# Substitutions in a nanobody against a SnoaL-like protein

The target was a SnoaL-like domain-containing protein from Sphingomonadaceae: MTNPAARRAHLRTLFSTLIEAYGNKDFDTFARYVHAEAEFDWPYLPIPDFPDRMVGRDAFIATSRAGMEDCDGYHHTVDRFYDMADPDTMLVEYHSGTVLRSSGKRYANKYLGILRFEGDLVVYWREYVNPLPIIEAFGLGFQNEALAEQRT

The starting binder was a 123-residue nanobody (VHH): QVQLVESGGGLVQAGGSLRLSCTASGRTESLLGMAWFRQAPGKERDRVSAIWLYVPSTWYHDSVKGRFTISRDNAKNTVYLQMNSLKPEDTAVYYCAAAKNFFLSLESGYAYWGQGTQVTVSS

Predicted complex (target, then binder):
């Protein structure tokens, strides 16, 4: 085990590499740093019926590829890392932006990520999103879905 | 860009079973989920069941829970609806639909629709 500061610095380079690869739709590079059985979750994801937890790198990539069809990619920027007592756990603030091709709308969001690494592989990634930009950009503006589903 | 073809409809006695299939072709990599809807004469079209293509999550209307099972074979770009213990109230045209967004709970979230297949359950 290297010293904690060196371990944190190494993982921060890895995260910066994988989040840039993800945003560029370079899923081959992204997959190199993600465990096949990695767990992902989004406690505040505002998408009805979509699970707020997912297990599996390949399922995550397939969902991301389909979900990013309407843009050329995201432009991720790391804002801040925080030192955690366990150097294999990462707390990171980052943000992104893109333009949706179908509508011309801009989408931008800010994130708080909690990740855990084993070796050079992400095994856990919790992403706290701001739900409001998602609701606005993707047409989730049906605040009272039951009332909005009127039938004629 | 995506075409959906349903099959498996027909006439069946109450208590019987049918299996519907829906095969997607074209740019299927853009799809996030698929669903079955049904419309009986004089009624609004209702969502019967939905499935996410890349996560193990499904949804069922309360009227079919325990009797219908939705499943998928992504290698064949096909979803199935196994309909057991069929009732005359299940008589409808069944439509396959596919979404390229995350709105599987709303009819308006489905960009692609099949032509429908008739299911008739006689008493």
């Amino acid at each position: 085990m290297t010293n904690p500061a060196a371990r944190r610095a190494h993982l921060r380079t890895l995260f910066s590499t994988l989040i840039e690869a993800y945003g560029n739709k370079d899923f081959d590079t992204f997959a190199r740093y993600v465990h096949a059985e990695a767990e992902f979750d989004w406690p505040y994801l505002p998408i009805p019926d979509f699970p707020d937890r997912m297990v599996g790198r390949d399922a995550f990539i397939a969902t991301s590829r389909a979900g990013m069809e309407d843009c050329d990619g995201y432009h991720h920027t790391v804002d801040r890392f925080y030192d955690m007592a366990d150097p294999d756990t990462m707390l990171v603030e980052y943000h992104s932006g893109t333009v949706l091709r179908s509508s011309g709308k801009r989408y931008a969001n800010k994130y708080l990520g909690i990740l855990r690494f084993e070796g050079d592989l992400v095994v856990y990634w919790r992403e706290y999103v701001n739900p409001l930009p998602i609701i606005e950009a993707f047409g989730l503006g049906f605040q009272n879905e039951a009332l909005a589903e009127q039938r004629t | 860009q995506v075409q959906l073809v349903e099959s498996g409809g027909g006439l069946v006695q109450a208590g019987g079973s049918l299996r519907l299939s829906c095969t997607a072709s074209g740019r299927t990599e853009s799809l996030l989920g698929m669903a079955w809807f049904r419309q009986a004469p004089g009624k609004e079209r209702d969502r019967v069941s939905a499935i996410w293509l890349y996560v193990p999550s499904t949804w069922y209307h309360d009227s079919v829970k325990g009797r219908f099972t939705i499943s998928r074979d992504n290698a064949k770009n096909t979803v199935y609806l196994q309909m057991n213990s069929l009732k005359p109230e299940d008589t409808a045209v069944y439509y396959c639909a596919a979404a390229k967004n995350f709105f599987l709970s709303l009819e308006s979230g489905y960009a692609y629709w099949g032509q429908g297949t008739q299911v008739t359950v006689s008493s």

The site on the target comprised a loop from I47 to P51, the strand residue M54, a helical face from A59 to G67 with E69 just beyond it, and a segment from F138 to E145. The binder's CDR1 lay against the helical face and E69, CDR2 mainly against the loop, and CDR3 across all three main regions. Binder residues are numbered sequentially, and all substitutions are in the binder. Every structure and outcome here was computed, and none was measured.

## F102W

In CDR3, F102 packed against target I47, F50, T63 and G67. Its replacement by tryptophan was predicted to strengthen binding greatly, and this mutant became the running best.

W102 kept those contacts and also reached target F138. Elsewhere, binder V55 met target F50, binder W59 met target D49, and binder N101 formed a hydrogen bond to the backbone of target F138, although binder L32 lost target T63. The larger ring probably filled this mostly nonpolar space more completely.

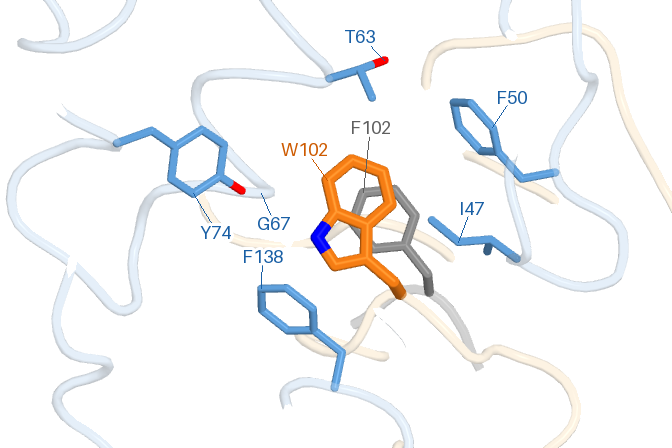
F102W (old side chain gray, new orange) among target I47, F50, T63, G67 and F138 (blue). Here and below, any dashes link polar atoms that lie close in one sampled model; only those that persist from model to model count as bonds in the text.

## L106I

In the running best, L106 of CDR3 rested on target E145. Isoleucine was predicted to be neutral and was not retained.

I106 touched target L140 instead, so the change in branching apparently traded one contact for another of similar value.

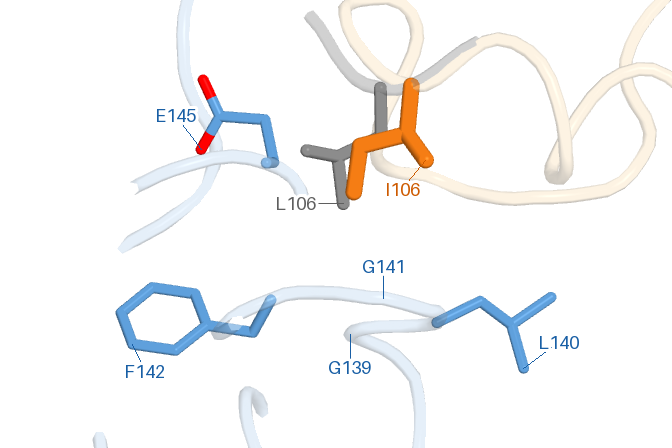
L106I with target L140, F142 and E145.

## L31R + L32E

In CDR1, L31 grazed target A66, while L32 packed against target A66 and G67. The charged pair was strongly disfavored by the calculation and was discarded.

The mutant could not be placed reliably on the target. Small nonpolar residues offer little to compensate a charge removed from water, which may explain the result, but the two substitutions were not tested separately.

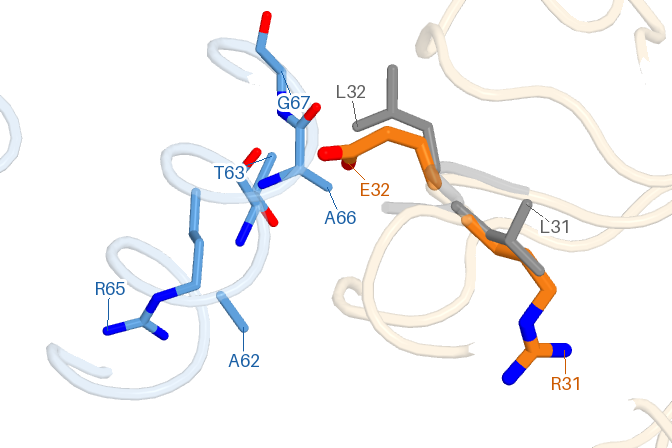
L31R + L32E, overlaid on the earlier design's pose, with target A62, T63, R65, A66 and G67.

## W52R + F103I

W52 of CDR2 lay against target I47, D49 and F50 and hydrogen-bonded to the D49 backbone. F103 of CDR3 touched target I47, P48, F138 and G139. Together, the substitutions were expected to reduce affinity sharply, and neither was kept.

R52 still touched target F50 and bonded to the backbone of target P48, but formed no salt bridge with D49. I103 touched only target L140. Binder Y54 gained target T63, while binder N101 lost its hydrogen bond. Losing the broad tryptophan ring was a plausible cause, although F103I may have contributed.

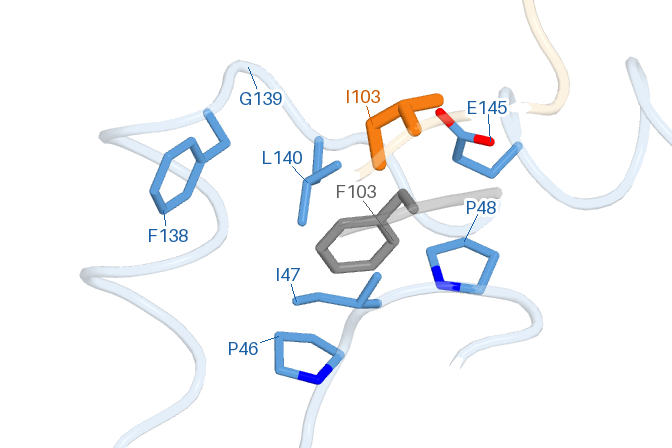
F103I with target I47, P48, F138, G139 and L140.

## S108A

S108 of CDR3 only brushed target E145. The calculation was indifferent to alanine here, and the running best was unchanged.

A108 had no persistent contact with the target, suggesting that the serine hydroxyl had contributed little.

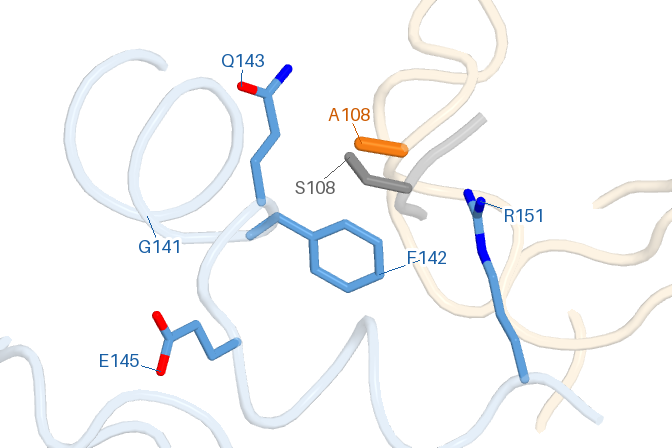
S108A with target F142, Q143 and E145.

## N101G + F103L

N101 of CDR3 hydrogen-bonded to the backbone of target F138, and F103 packed against target I47, P48, F138 and G139. This pair was computed to be favorable, and it joined F102W in the new running best.

G101 made no lasting contact, L103 settled on target L140, and binder L32 regained target T63. The contacts surrendered make the gain hard to explain. A flexible glycine and a smaller side chain may have let CDR3 sit more comfortably, but neither substitution can be credited alone.

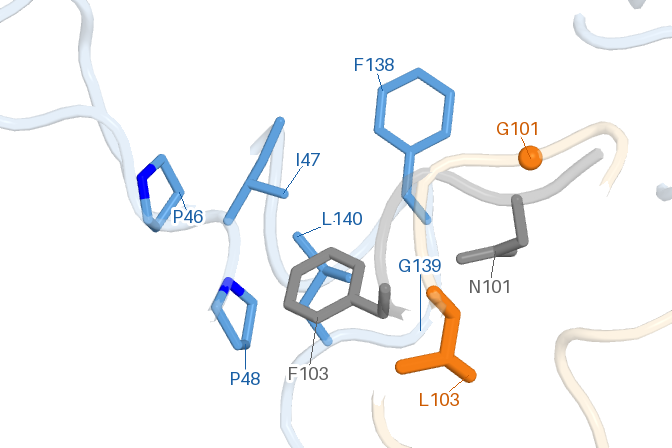
N101G + F103L with target I47, P48, F138, G139 and L140.

## W52M

W52 still covered target I47, D49 and F50 and bonded to the D49 backbone. Methionine was predicted to be highly deleterious, so tryptophan stayed.

No dependable binding pose emerged. Methionine is hydrophobic but has neither a flat ring nor a side-chain hydrogen-bond donor, which suggested that hydrophobicity alone was insufficient against this loop.

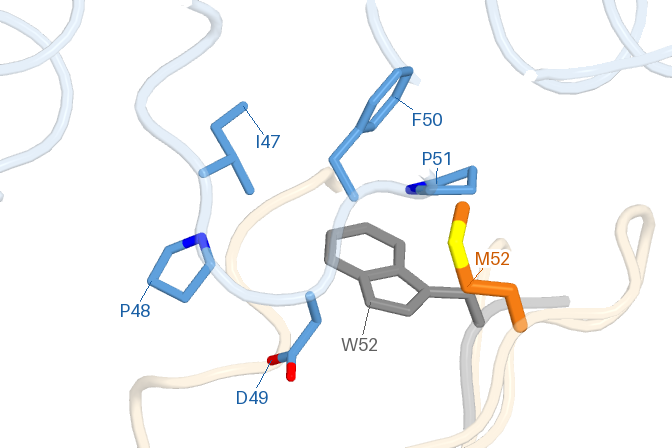
W52M with target I47, P48, D49, F50 and P51.

## L104M

L104 of CDR3 had no consistent contact with the target. Methionine left the predicted affinity essentially unchanged and was not adopted.

M104 likewise stayed clear of the target, so this conservative exchange probably had little means of affecting the interface.

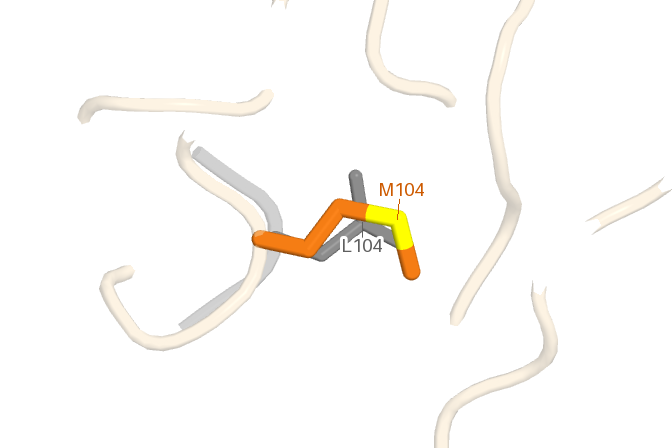
L104M, with no target residue close enough to be drawn.

## L103Y

L103 packed against target L140. Tyrosine was predicted to weaken binding, and leucine remained in the running best.

Y103 touched the same residue, so the contacts did not account for the loss. A bulky, rigid ring with a polar tip may have suited this nonpolar spot less well.

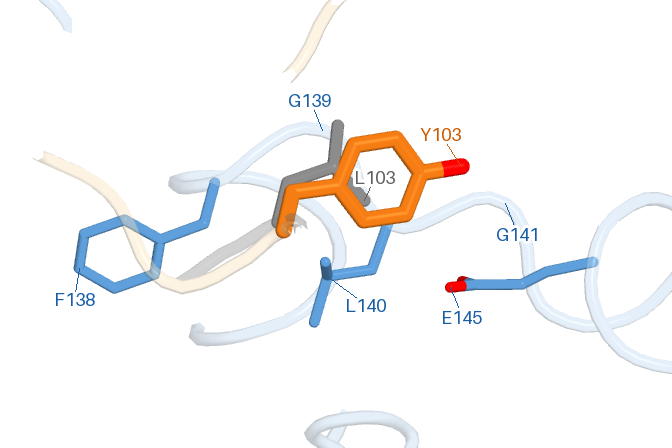
L103Y with target F138, G139 and L140.

## W52M + L103V

This mutant altered both W52, on target I47, D49 and F50, and L103, on target L140. The combination was computed to be very unfavorable and was dropped.

M52 touched target F50 and P51 but lacked the contacts with I47 and D49, including the hydrogen bond, and binder V55 lost target F50. V103 met target F138 and L140, binder W102 bonded to the backbone of target G67, and binder S105 touched target P48. These additions evidently did not compensate. W52M was the likely cause, given its large effect alone.

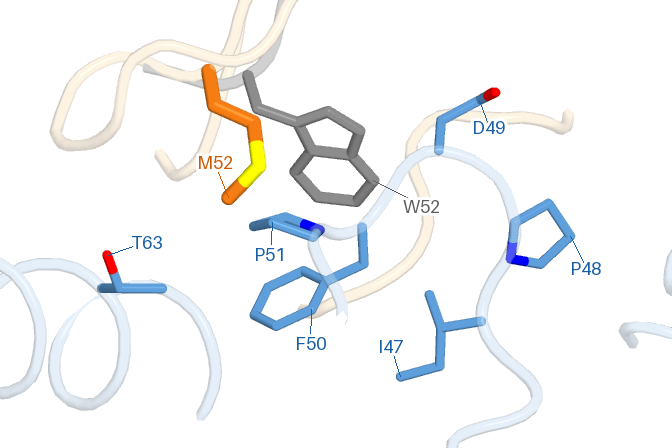
W52M with target I47, D49, F50, P51 and T63.

## L31F + L103F

L31 made only glancing contact with target A66, and L103 rested on target L140. The calculation disfavored the two phenylalanines, and the running best stood.

F31 was no more engaged than leucine had been. F103 returned to target I47, P48, F138 and G139, while binder L32 again lost target T63. The result was consistent with a preference for smaller residues at 103, although L31F could also have been responsible.

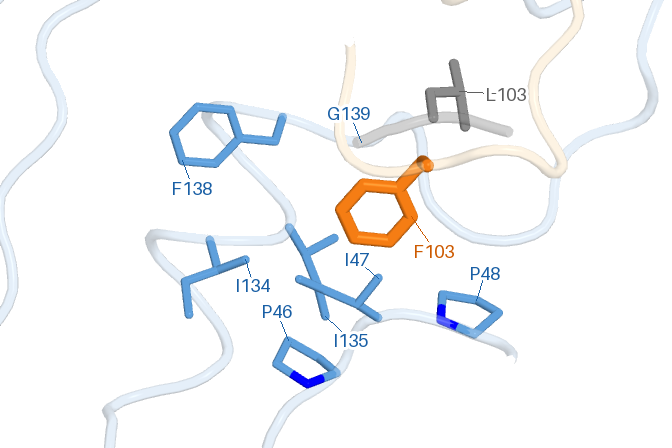
L103F with target I47, P48, F138 and G139.

## L32F + L106F

L32 lay against target T63, A66 and G67, and L106 now touched target F142. Enlarging both was expected to reduce affinity severely, and both leucines were kept.

The calculation found no convincing pose. A ring at 32 may have crowded the target helix, but its effect could not be separated from that of L106F.

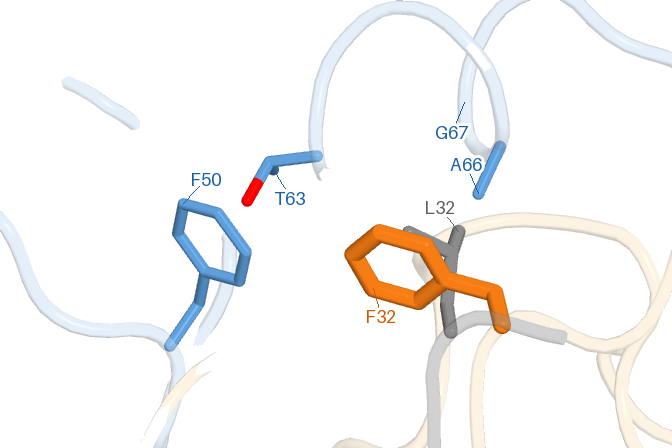
L32F with target F50, T63, A66 and G67.

## L103V

Here the only substitution was at L103, the partner of target L140. Valine was predicted to be neutral and did not displace the running best.

V103 lightly touched target F138, G139, L140 and Q143. Close packing at this position thus seemed dispensable, which further implicated W52M in the W52M + L103V result.

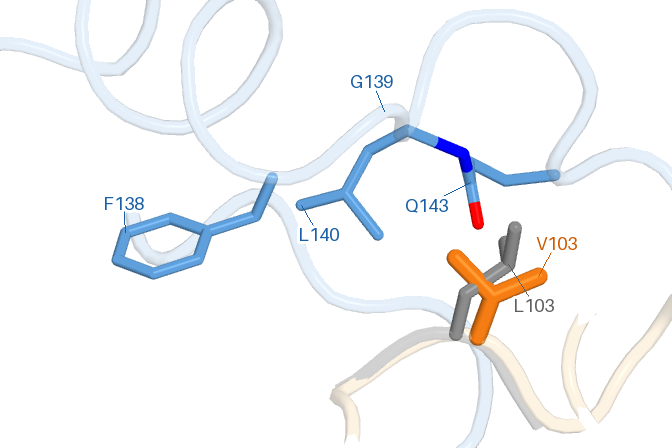
L103V with target F138, G139, L140 and Q143.

## L32V

L32 spanned target T63, A66 and G67 on the helical face. Valine was predicted to weaken binding greatly and was rejected.

The mutant had no reliable pose. The shorter, β-branched side chain probably could not reach the shallow surface left by the target's alanine and glycine. Considered with the paired substitutions to glutamate and phenylalanine, this suggested a need for leucine's particular size and shape.

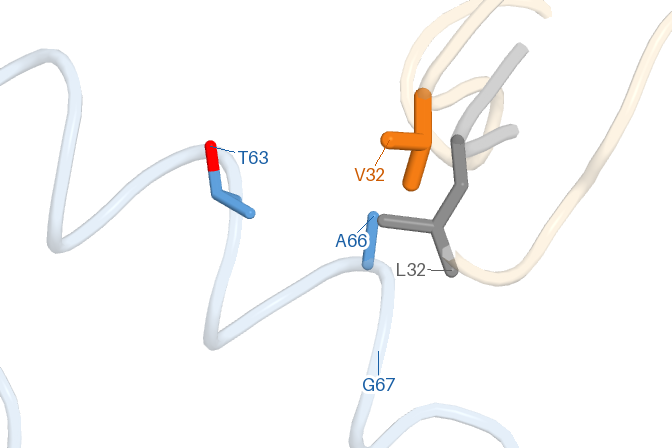
L32V with target T63, A66 and G67.

## Y54L

Y54 of CDR2 packed against target A62. Leucine was strongly disfavored by the calculation, so tyrosine was retained.

L54 touched both target A62 and T63, while binder L32 lost T63. The flat ring may have fitted the helix better, or leucine may have disturbed L32. The contacts alone did not explain so large an effect.

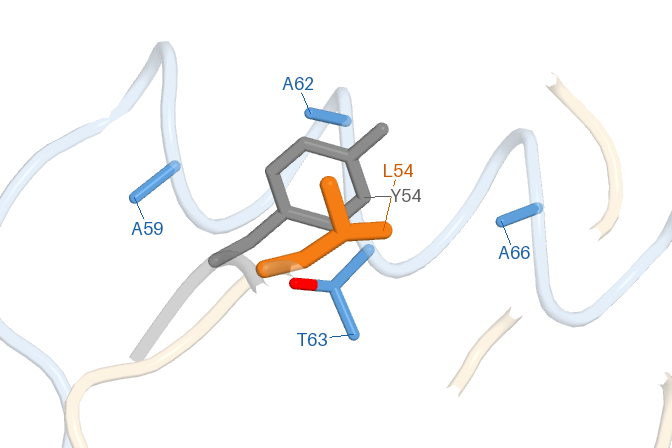
Y54L with target A59, A62, T63 and A66.

## The final design

The best design overall carried N101G + F102W + F103L: QVQLVESGGGLVQAGGSLRLSCTASGRTESLLGMAWFRQAPGKERDRVSAIWLYVPSTWYHDSVKGRFTISRDNAKNTVYLQMNSLKPEDTAVYYCAAAKGWLLSLESGYAYWGQGTQVTVSS

It was predicted to bind much more strongly than the starting nanobody, and its interface was modelled with confidence.

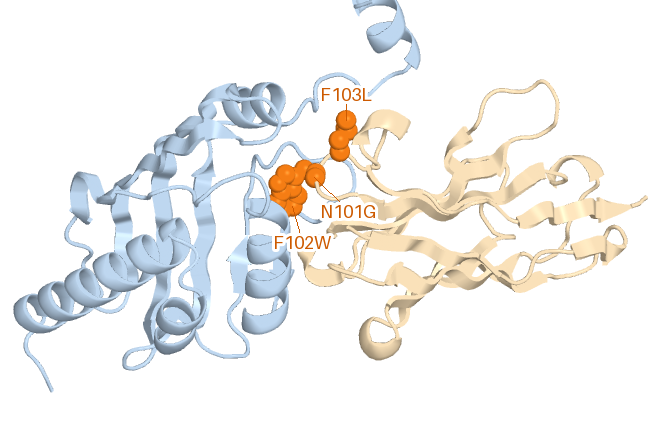
The final complex, with the target pale blue, the binder pale orange and the side chains that differ from the start as orange spheres.

## What the target wants from a binder

The predictions favored large aromatic side chains at the core of the interface. Binder W102 linked target I47 and F50 to T63, G67 and F138, while binder W52 covered the target loop and hydrogen-bonded to its D49 backbone. Against the target helix, they favored leucine at binder position 32 and tyrosine at 54. Binder R27, in a salt bridge with target E69, and S30, V55, S57 and W59 also made contacts, but were never varied.

At binder position 103, beside target L140, leucine or valine was suitable in designs carrying G101. The conservative substitutions at 104, 106 and 108 made little difference.

The predictions argued against replacing W52 or Y54 with nonaromatic residues, shortening L32, or placing tyrosine at 103. On the weaker evidence of paired substitutions, they also argued against charges at 31 and 32, and against phenylalanine at 32 or 103. Throughout, touching more target residues was no guarantee of better predicted binding.